# Designing an antibody Fv against survivin

The target is survivin from Decapoda: MTDKNIFEMSAYEKRLKSFKKWPFSSDTGMSKEKMAAAGFYFTGSKKEPDLAKCFVCLKELDGWEEDDDPWDEHKKHAPYCQFIQLNKSEDTMTFQDMYDLEMHRQCNMITKILKKKLEEFKKQAEATREVLQSLV

The starting Fv, numbered sequentially along each chain: VH: EVQLLESGGGLVQPGGSLRLSCAASGFDIENRDMNWVRQAPGKGLEWVSSISDFGFETYYADSLKGRFTISRDNSKNTLYLQMNSLRAEDTAVYYCAREGLKDVLIWGQGTLVTVSS VL: QSVLTQPPSASGTPGQRVTISCTGTSSNLGDDSDVSWYQQLPGTAPKLLIYGNYYRPSGVPNRFSGSKSGTSASLAISGLRSEDFADYYCGTKDFSLGRWVFGGGTRLEIK

Computed backbone of the complex, before any changes:
């Protein structure tokens, strides 16, 4: 996952096109159009064929059923998501709305990267502590 | 296929410590809410701890506050439960579980922890 | 005490139908809650049986069904078989507290 890939997913059309082997037809509540409108893009594989991720809060969800509403499930599982809290269709967003949403997206991405780096640092520090203790 | 393999259980004395591991395959644990659930011999299921996706929030059963720490190592795709100050009532099979949509848990095989003097 | 209430036991004869109840409160088993059911055969880990109140995962026979009304959920097992001897647990996630809650379990015996 790169910054370029997730930035492209800020566009509805790019999220929509990401749903290449989506298991639900367009005549269900779980259409790829409704998924993209709810902020999801496809991250699935043969092992996880219905995996989708929010471009803003980075929440990944699977286990979808034909009668689900992607927006309602997103709100239930990630009520903190700034895309959900904005609660506007993308065609009605102001420039200020889009700017604020992009700032939240970048903050969420930076926080995820920082958390990974902190985990790597803690592992290195623990390994160093074990070596120092063996020298005592 | 989604799999969860617990390890690190065993016999430990009261007051001791143990770290349980849960190796995940078939999905990335960093993007999932993960849980530990335990079952004492002959008893029901008891939720122990959760860690939210990205690890920002951790939750613990009230009876365990301060003694257990849930964590994960995303590079190894592994969930941990550090158990300190163990007591006889902590004797149980400990299950690792992944959350899915519709409030579902997908369970591992479990690892037995016995706390005995 | 378990937060969700299940009868401690149930029984039936082969071919009959049995239901197992799971009762909670509006805070843990309200309108937006999804109940899952788990089957635990003797000596094994729990296995998902029903999710989303009434969905069956692939491989679970259609004689297992779930329902939910108000703050109560039910697991129904029709056409009972001797292999249905197990403990059955309901569970749900309390999103306000970030924790899972389970019923105390129901031991189903086939007579």
């Amino acid at each position: 996952m790169t910054d370029k890939n997730i930035f492209e997913m800020s566009a509805y059309e790019k999220r929509l096109k990401s749903f290449k082997k989506w298991p639900f037809s367009s005549d269900t509540g779980m259409s790829k159009e409704k998924m993209a409108a709810a902020g999801f893009y496809f991250t699935g594989s043969k092992k996880e064929p219905d995996l989708a991720k929010c471009f803003v809060c980075l929440k990944e969800l699977d286990g979808w059923e034909e009668d689900d509403d992607p927006w309602d499930e997103h709100k239930k599982h990630a009520p903190y998501c700034q895309f959900i809290q904005l609660n506007k269709s993308e065609d009605t967003m102001t420039f200020q709305d889009m700017y604020d949403l992009e700032m939240h997206r970048q903050c969420n991405m930076i926080t995820k990267i920082l958390k990974k780096k902190l985990e790597e640092f803690k592992k290195q520090a623990e390994a160093t502590r074990e070596v120092l203790q063996s020298l005592v | 296929e989604v799999q969860l393999l617990e390890s690190g259980g065993g016999l430990v004395q009261p007051g001791g410590s143990l770290r349980l591991s849960c190796a995940a395959s078939g999905f990335d644990i960093e993007n999932r809410d993960m849980n530990w659930v335990r079952q004492a011999p002959g008893k029901g299921l008891e939720w122990v701890s959760s860690i939210s996706d990205f690890g920002f929030e951790t939750y613990y059963a009230d009876s365990l506050k301060g003694r257990f720490t849930i964590s994960r190592d995303n590079s190894k795709n592994t969930l941990y439960l550090q158990m300190n100050s163990l007591r006889a009532e902590d004797t149980a099979v400990y299950y690792c579980a992944r959350e899915g949509l519709k409030d579902v848990l997908i369970w591992g095989q479990g690892t037995l922890v016995t706390v005995s003097s | 005490q378990s937060v969700l209430t299940q009868p401690p036991s149930a029984s039936g004869t082969p071919g009959q139908r049995v239901t197992i109840s799971c009762t909670g409160t509006s805070s843990n088993l309200g309108d937006d809650s999804d109940v899952s059911w788990y089957q635990q055969l003797p000596g094994t880990a729990p296995k998902l049986l029903i999710y989303g109140n009434y969905y069956r995962p692939s491989g679970v026979p259609n004689r297992f069904s779930g329902s939910k009304s108000g703050t109560s959920a039910s697991l129904a097992i029709s056409g009972l078989r001797s292999e249905d001897f197990a403990d059955y647990y309901c569970g749900t996630k309390d999103f306000s507290l970030g924790r899972w809650v389970f019923g105390g379990g129901t031991r189903l015996e086939i007579k």

All structures and outcomes here are computed predictions, and none comes from a binding measurement.

## 1. Heavy-chain D53N, light-chain D32G/Y55K

With heavy-chain D53N and light-chain D32G/Y55K, the modelled interface improves, and this candidate becomes the running best. The starting Fv has no reliable placement on the target, but this one does. In CDR-H2, N53 rests against target K59 and hydrogen-bonds to target Y80. In CDR-L2, K55 forms a salt bridge with target E65, while G32 in CDR-L1 makes no lasting contact. A lysine plausibly suits the acidic loop around E65, though the three changes cannot be credited separately.

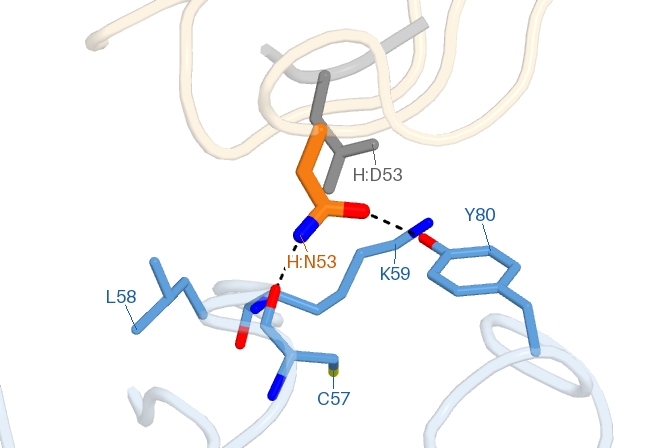
Heavy-chain D53N, with the old side chain in gray, the new one in orange, and target C57, L58, K59 and Y80 in blue. The close-ups each come from a single predicted structure, whose polar contacts are dashed; a bond that most other predictions lack is treated as absent in the text.

## 2. Heavy-chain R32L/N53D

The modelled interface deteriorates sharply under heavy-chain R32L/N53D, and both changes are dropped. In the running best, R32 in CDR-H1 pairs with target D62, and heavy-chain N53 contacts target K59 and Y80. Leucine cannot form that salt bridge, and aspartate brings back the starting residue. The candidate has no dependable pose, and either change could be responsible.

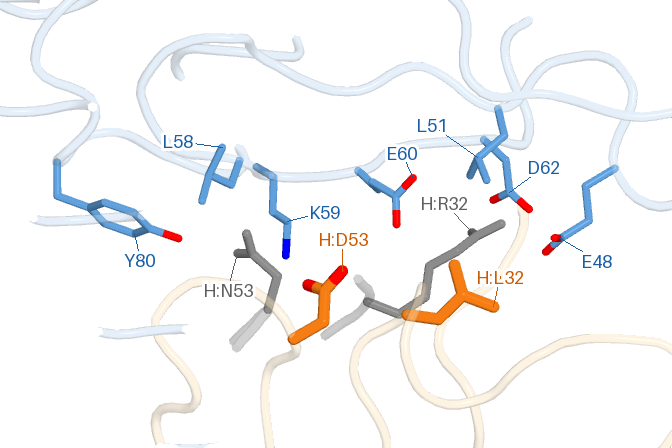
Heavy-chain R32L/N53D with target E48, K59, E60, D62 and Y80.

## 3. Heavy-chain N53R/L101Y

Heavy-chain N53R/L101Y causes a large deterioration, so the running best stands. L101 in CDR-H3 lies against target L61, D62, G63, W64 and H77, and its backbone hydrogen-bonds to H77. Tyrosine may be too bulky for this site, and arginine at heavy-chain 53 would put a positive charge near target K59. Both reasons are tentative, since the candidate cannot be placed with confidence.

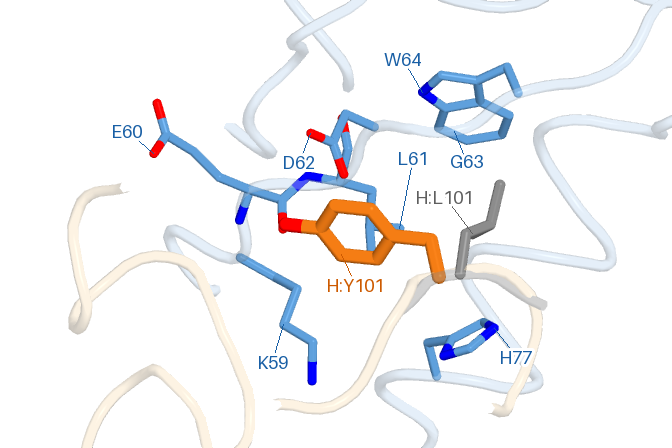
Heavy-chain L101Y, laid onto the earlier design's pose, with target L61, D62, G63, W64 and H77.

## 4. Heavy-chain F54A/D103E

Heavy-chain F54A/D103E improves the modelled interface and is carried forward. In CDR-H2, F54 leans on target L58 and K112, whereas alanine has no steady partner. In CDR-H3, E103 keeps the aspartate's salt bridge to target K76. Elsewhere, heavy-chain D28 gains a salt bridge to target K47, and heavy-chain D73 is no longer close to the like-charged target E119. Hydrogen bonds to target E60 and Y80 are lost. The benefit may come from a resettling of the Fv, as the contacts at the changed positions do not explain it.

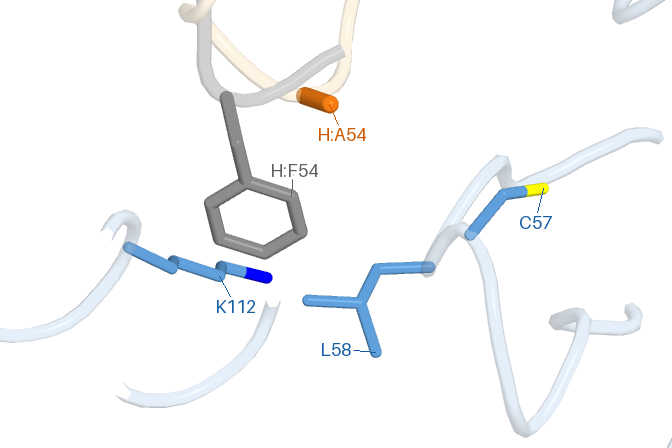
Heavy-chain F54A beside target C57, L58 and K112.

## 5. Heavy-chain N53Q/K102E, light-chain F95W

When heavy-chain N53Q/K102E joins light-chain F95W, the modelled interface deteriorates severely, and the candidate is set aside. Beforehand, heavy-chain N53 hydrogen-bonds to the backbone of target E60, and F95 in CDR-L3 sits against target K76 and H77. K102 in CDR-H3 lies along target E65 and pairs with D68. Afterwards, no reliable pose remains. Reversing a charge beside those acids is a likely cause, although the two enlarged side chains may contribute.

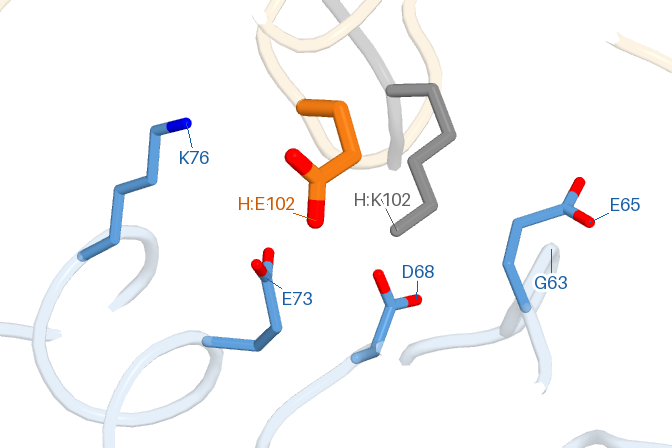
Heavy-chain K102E with target G63, E65, D68, E73 and K76.

## 6. Heavy-chain G55L, light-chain D34Y

Heavy-chain G55L with light-chain D34Y improves the modelled interface greatly, giving a new running best. In CDR-H2, G55 only grazes target K115, while leucine packs against target N108 and makes a backbone hydrogen bond to K115. In CDR-L1, D34 hardly reaches target K76, while tyrosine rests on it and hydrogen-bonds to target E73.

The backbones of heavy-chain N53 and A54 also gain hydrogen bonds to target K112, although heavy-chain E103 loses its salt bridge and L101 its backbone hydrogen bond. Both larger side chains seem to reach surface that was little used before.

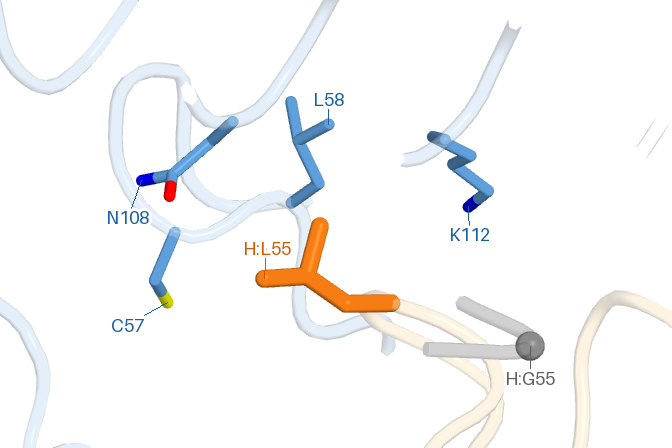
Heavy-chain G55L, with the old binder laid onto the new pose, near target C57, L58, N108 and K112.

## 7. Heavy-chain N31S/R32Y/L101I, light-chain F95H

This candidate carries heavy-chain N31S/R32Y/L101I and light-chain F95H. The modelled interface improves, and all four changes enter the running best. In CDR-H1, S31 stays against target L51 and hydrogen-bonds to E60, where asparagine bonded to E48. Heavy-chain Y32 replaces the arginine's salt bridges to target E48 and D62 with hydrogen bonds and packs against both.

Heavy-chain I101 keeps target G63, W64, E73 and H77 but releases L61 and D62, and neighbouring K102 gains a salt bridge to target E65. Light-chain H95 retains the ring contacts with target K76 and H77, adding contact with P79 and a hydrogen bond to H77. A polar ring may suit that spot because it can both pack and bond, but no change is tested alone.

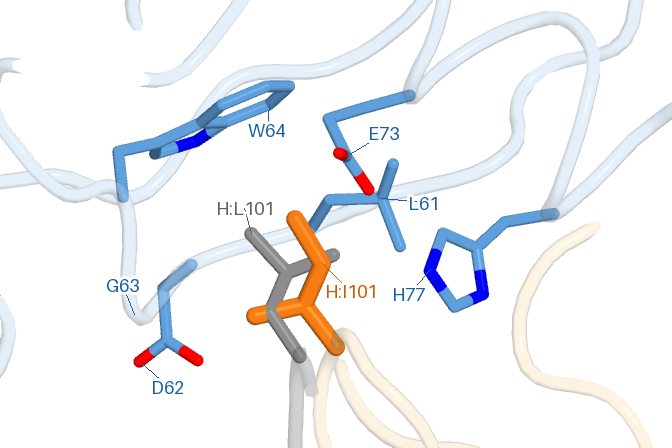
Heavy-chain L101I among target L61, D62, G63, W64, E73 and H77.

## 8. Heavy-chain F27D/E103L, light-chain Y51E/K55Y

A steep deterioration follows heavy-chain F27D/E103L with light-chain Y51E/K55Y, and none is kept. Light-chain Y51, a framework residue, hydrogen-bonds to target E65, and light-chain K55 forms salt bridges with target E65 and D67. Neither replacement holds a contact, and heavy-chain K102 also loses its bridge to E65. In CDR-H1, D27 turns a marginal contact into a like-charge encounter with target E48. New packing of heavy-chain L103 on target H77 apparently cannot offset the poorer charge match.

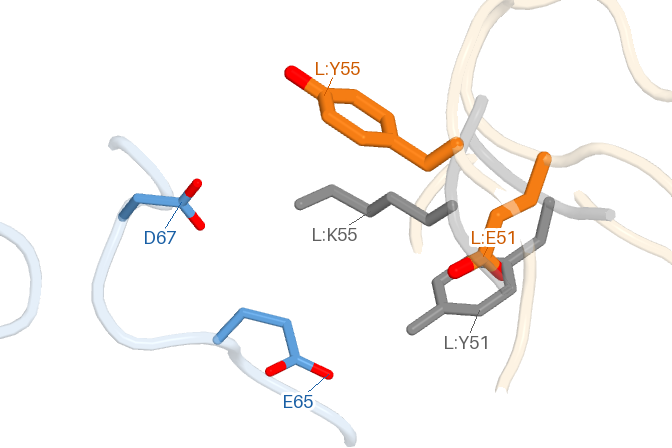
Light-chain Y51E/K55Y with target E65 and D67.

## 9. Heavy-chain G26K/F27H/F56M, light-chain Y34E

With heavy-chain G26K/F27H/F56M and light-chain Y34E, the modelled interface deteriorates, leaving the running best in place. Heavy-chain positions 26 and 27 remain at the fringe. In CDR-H2, F56 spans target K112, K115 and K116, but methionine misses K116. Light-chain E34 forms a salt bridge with target K76 at the cost of the tyrosine's wider contacts with E73, K76 and H77. Aromatic rings probably cover these helical surfaces better than flexible chains do.

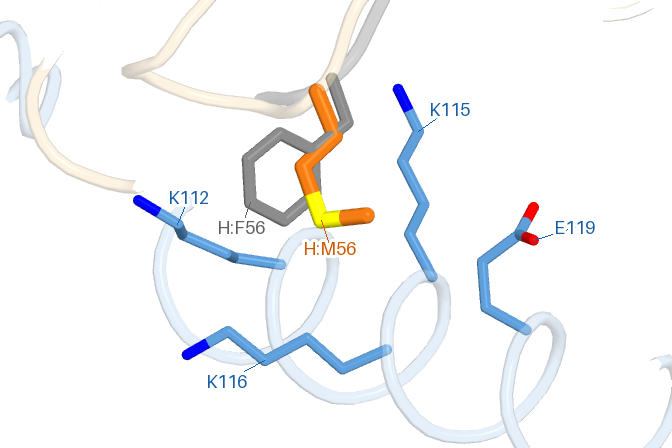
Heavy-chain F56M beside target K112, K115, K116 and E119.

## 10. Heavy-chain D28T/E57D/K102S, light-chain K55Y

The modelled interface deteriorates markedly with heavy-chain D28T/E57D/K102S and light-chain K55Y, so the candidate is dropped. Heavy-chain S102 loses the salt bridges to target E65 and D68. Light-chain Y55 still touches target E65 and hydrogen-bonds to D67, but carries no charge. Heavy-chain T28 sheds both a backbone hydrogen bond and a repulsion with target E48, and heavy-chain D57 gains a salt bridge to target K115. Removing both lysines from the acidic loop likely outweighs that gain.

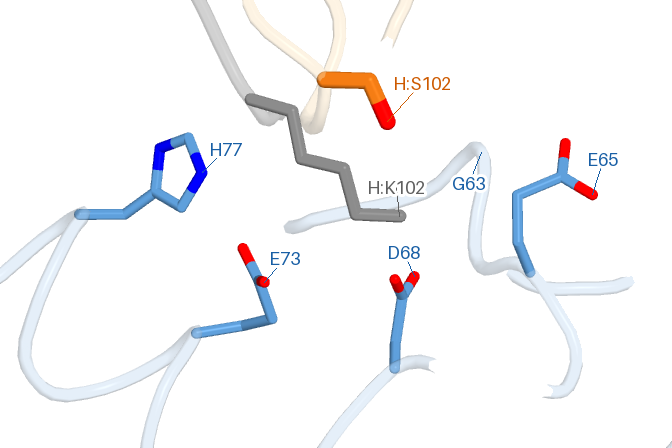
Heavy-chain K102S with target G63, E65, D68, E73 and H77.

## 11. Heavy-chain K102G, light-chain Y34L/Y51A/Y54I

Combining heavy-chain K102G with light-chain Y34L/Y51A/Y54I makes the modelled interface deteriorate, and the running best is unchanged. Heavy-chain G102 keeps the backbone hydrogen bond to target H77 but has no side chain for salt bridges. Light-chain L34 touches only target K76, light-chain A51 loses target E65, and light-chain I54 gives up a faint contact with target D67. Light-chain K55 picks up target D68, which may cushion the loss of the other lysine.

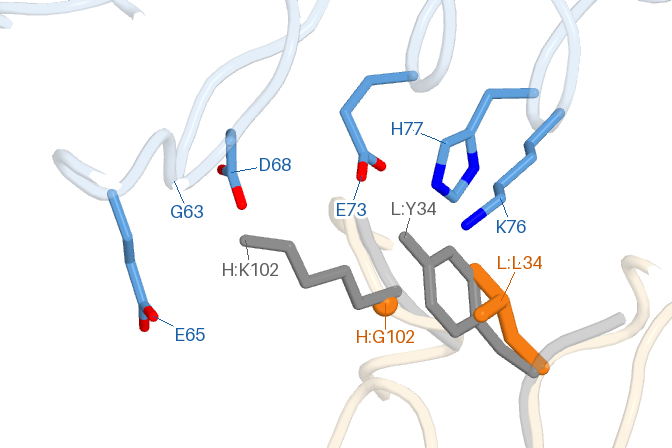
Light-chain Y34L and heavy-chain K102G with target E65, D68, E73, K76 and H77.

## 12. Heavy-chain D33S/F56W

Under heavy-chain D33S/F56W, the modelled interface deteriorates, and neither change is retained. In CDR-H1, the salt bridge from D33 to target K59 becomes a serine hydrogen bond. Heavy-chain W56 covers the same three target lysines as phenylalanine, so its extra bulk finds no new partner. Heavy-chain N53 gains contacts with K59, but heavy-chain E30 loses its bridge to target K116. The lost charge pairs are a plausible explanation.

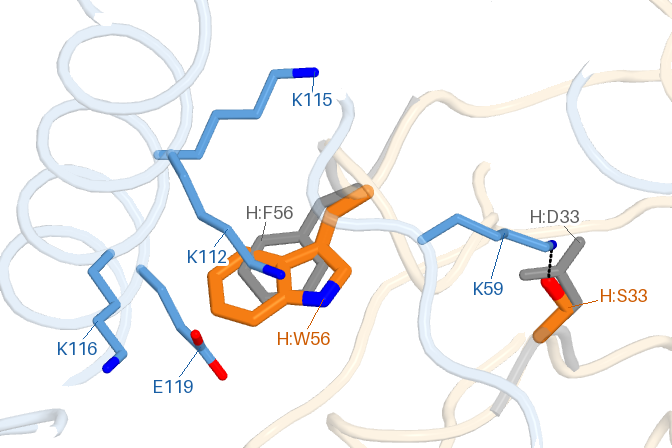
Heavy-chain D33S/F56W with target K59, K112, K115, K116 and E119.

## 13. Heavy-chain Y32F, light-chain G32P

Heavy-chain Y32F with light-chain G32P leaves the modelled interface essentially unchanged, and the running best stays. Phenylalanine preserves the packing against target E48 and D62 without the tyrosine's hydrogen bonds. Proline settles against target K76, which glycine only brushes. The ring may therefore matter more than its hydroxyl, unless the proline masks a loss.

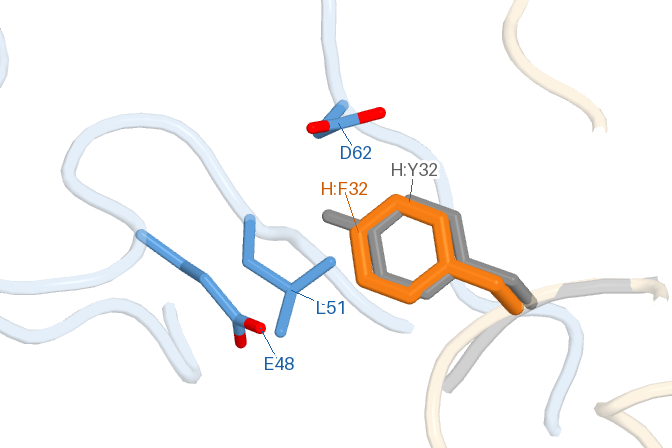
Heavy-chain Y32F beside target E48, L51 and D62.

## 14. Heavy-chain A54D/L55Q

Heavy-chain A54D/L55Q brings a large deterioration and is not carried forward. Aspartate keeps the alanine's contact with target K59, adds L58 and hydrogen-bonds to Y80. Glutamine keeps the leucine's contact with target N108 and adds T111. However, the backbone hydrogen bonds from these positions to target K112 and K115 disappear, as does the bond from heavy-chain S75 to target K123. The polar side chains may unseat CDR-H2 or be costly to bury, though the contacts do not fully explain so large a decline.

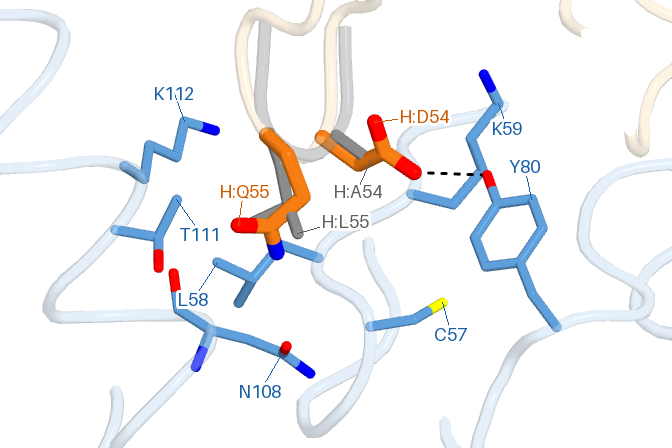
Heavy-chain A54D/L55Q with target L58, K59, Y80, N108, T111 and K112.

## 15. Heavy-chain Y32E/K102R, light-chain H95Y

For heavy-chain Y32E/K102R with light-chain H95Y, the modelled interface deteriorates, and the running best holds. Heavy-chain E32 puts a negative charge beside target E48 and D62, where tyrosine made hydrogen bonds. Light-chain Y95 loses the hydrogen bond to target H77 and the contact with P79. Heavy-chain R102 keeps both salt bridges and adds one to target D67, so the other two changes are the likelier causes.

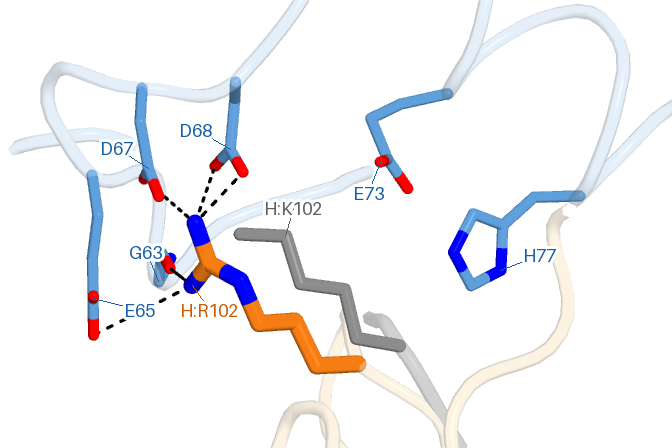
Heavy-chain K102R with target G63, E65, D67 and D68.

## The resulting design and what the target favors

Candidate 7 is the overall best, with a confidently modelled interface that is greatly improved over the start. It carries heavy-chain N31S/R32Y/D53N/F54A/G55L/L101I/D103E and light-chain D32G/D34Y/Y55K/F95H.

Its sequence: VH: EVQLLESGGGLVQPGGSLRLSCAASGFDIESYDMNWVRQAPGKGLEWVSSISNALFETYYADSLKGRFTISRDNSKNTLYLQMNSLRAEDTAVYYCAREGIKEVLIWGQGTLVTVSS VL: QSVLTQPPSASGTPGQRVTISCTGTSSNLGDGSYVSWYQQLPGTAPKLLIYGNYKRPSGVPNRFSGSKSGTSASLAISGLRSEDFADYYCGTKDHSLGRWVFGGGTRLEIK

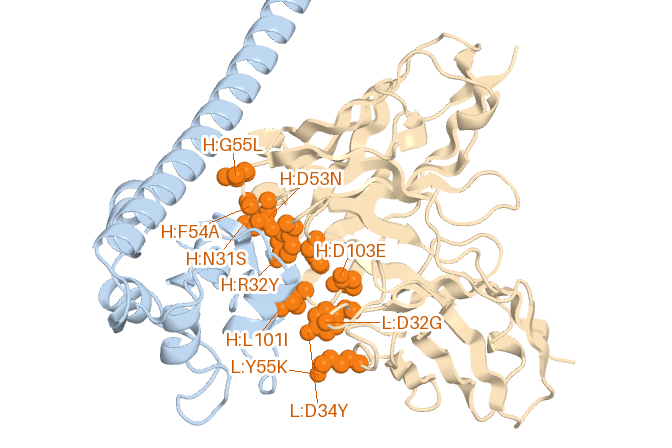
The whole final complex, with the target in pale blue, the binder in pale orange and the side chains that differ from the start as orange spheres.

The predictions favor a binder that matches charge patch by patch, though every preference is inferred from grouped changes. The target's acidic E65, D67 and D68 call for positive side chains at heavy-chain 102 and light-chain 55, supported by light-chain Y51. Target K59 and K116 pair with heavy-chain D33 and E30, while heavy-chain framework R72 and D73 meet target E119 and K123.

For packing, the predictions favor a branched aliphatic residue at heavy-chain 101 against target W64 and H77. Rings that can hydrogen-bond suit light-chain 34 and 95, around target E73, K76 and H77. Aromatic rings also suit heavy-chain 32 and 56, and heavy-chain N53, A54 and L55 hold their backbone against target K112 and K115.

The predictions disfavor acids facing target E48, D62 or E65, and removal of the lysines at the acidic loop. Candidates also fare poorly with tyrosine at heavy-chain 101, with aspartate, arginine or glutamine at heavy-chain 53, or with the polar pair D54 and Q55 in CDR-H2.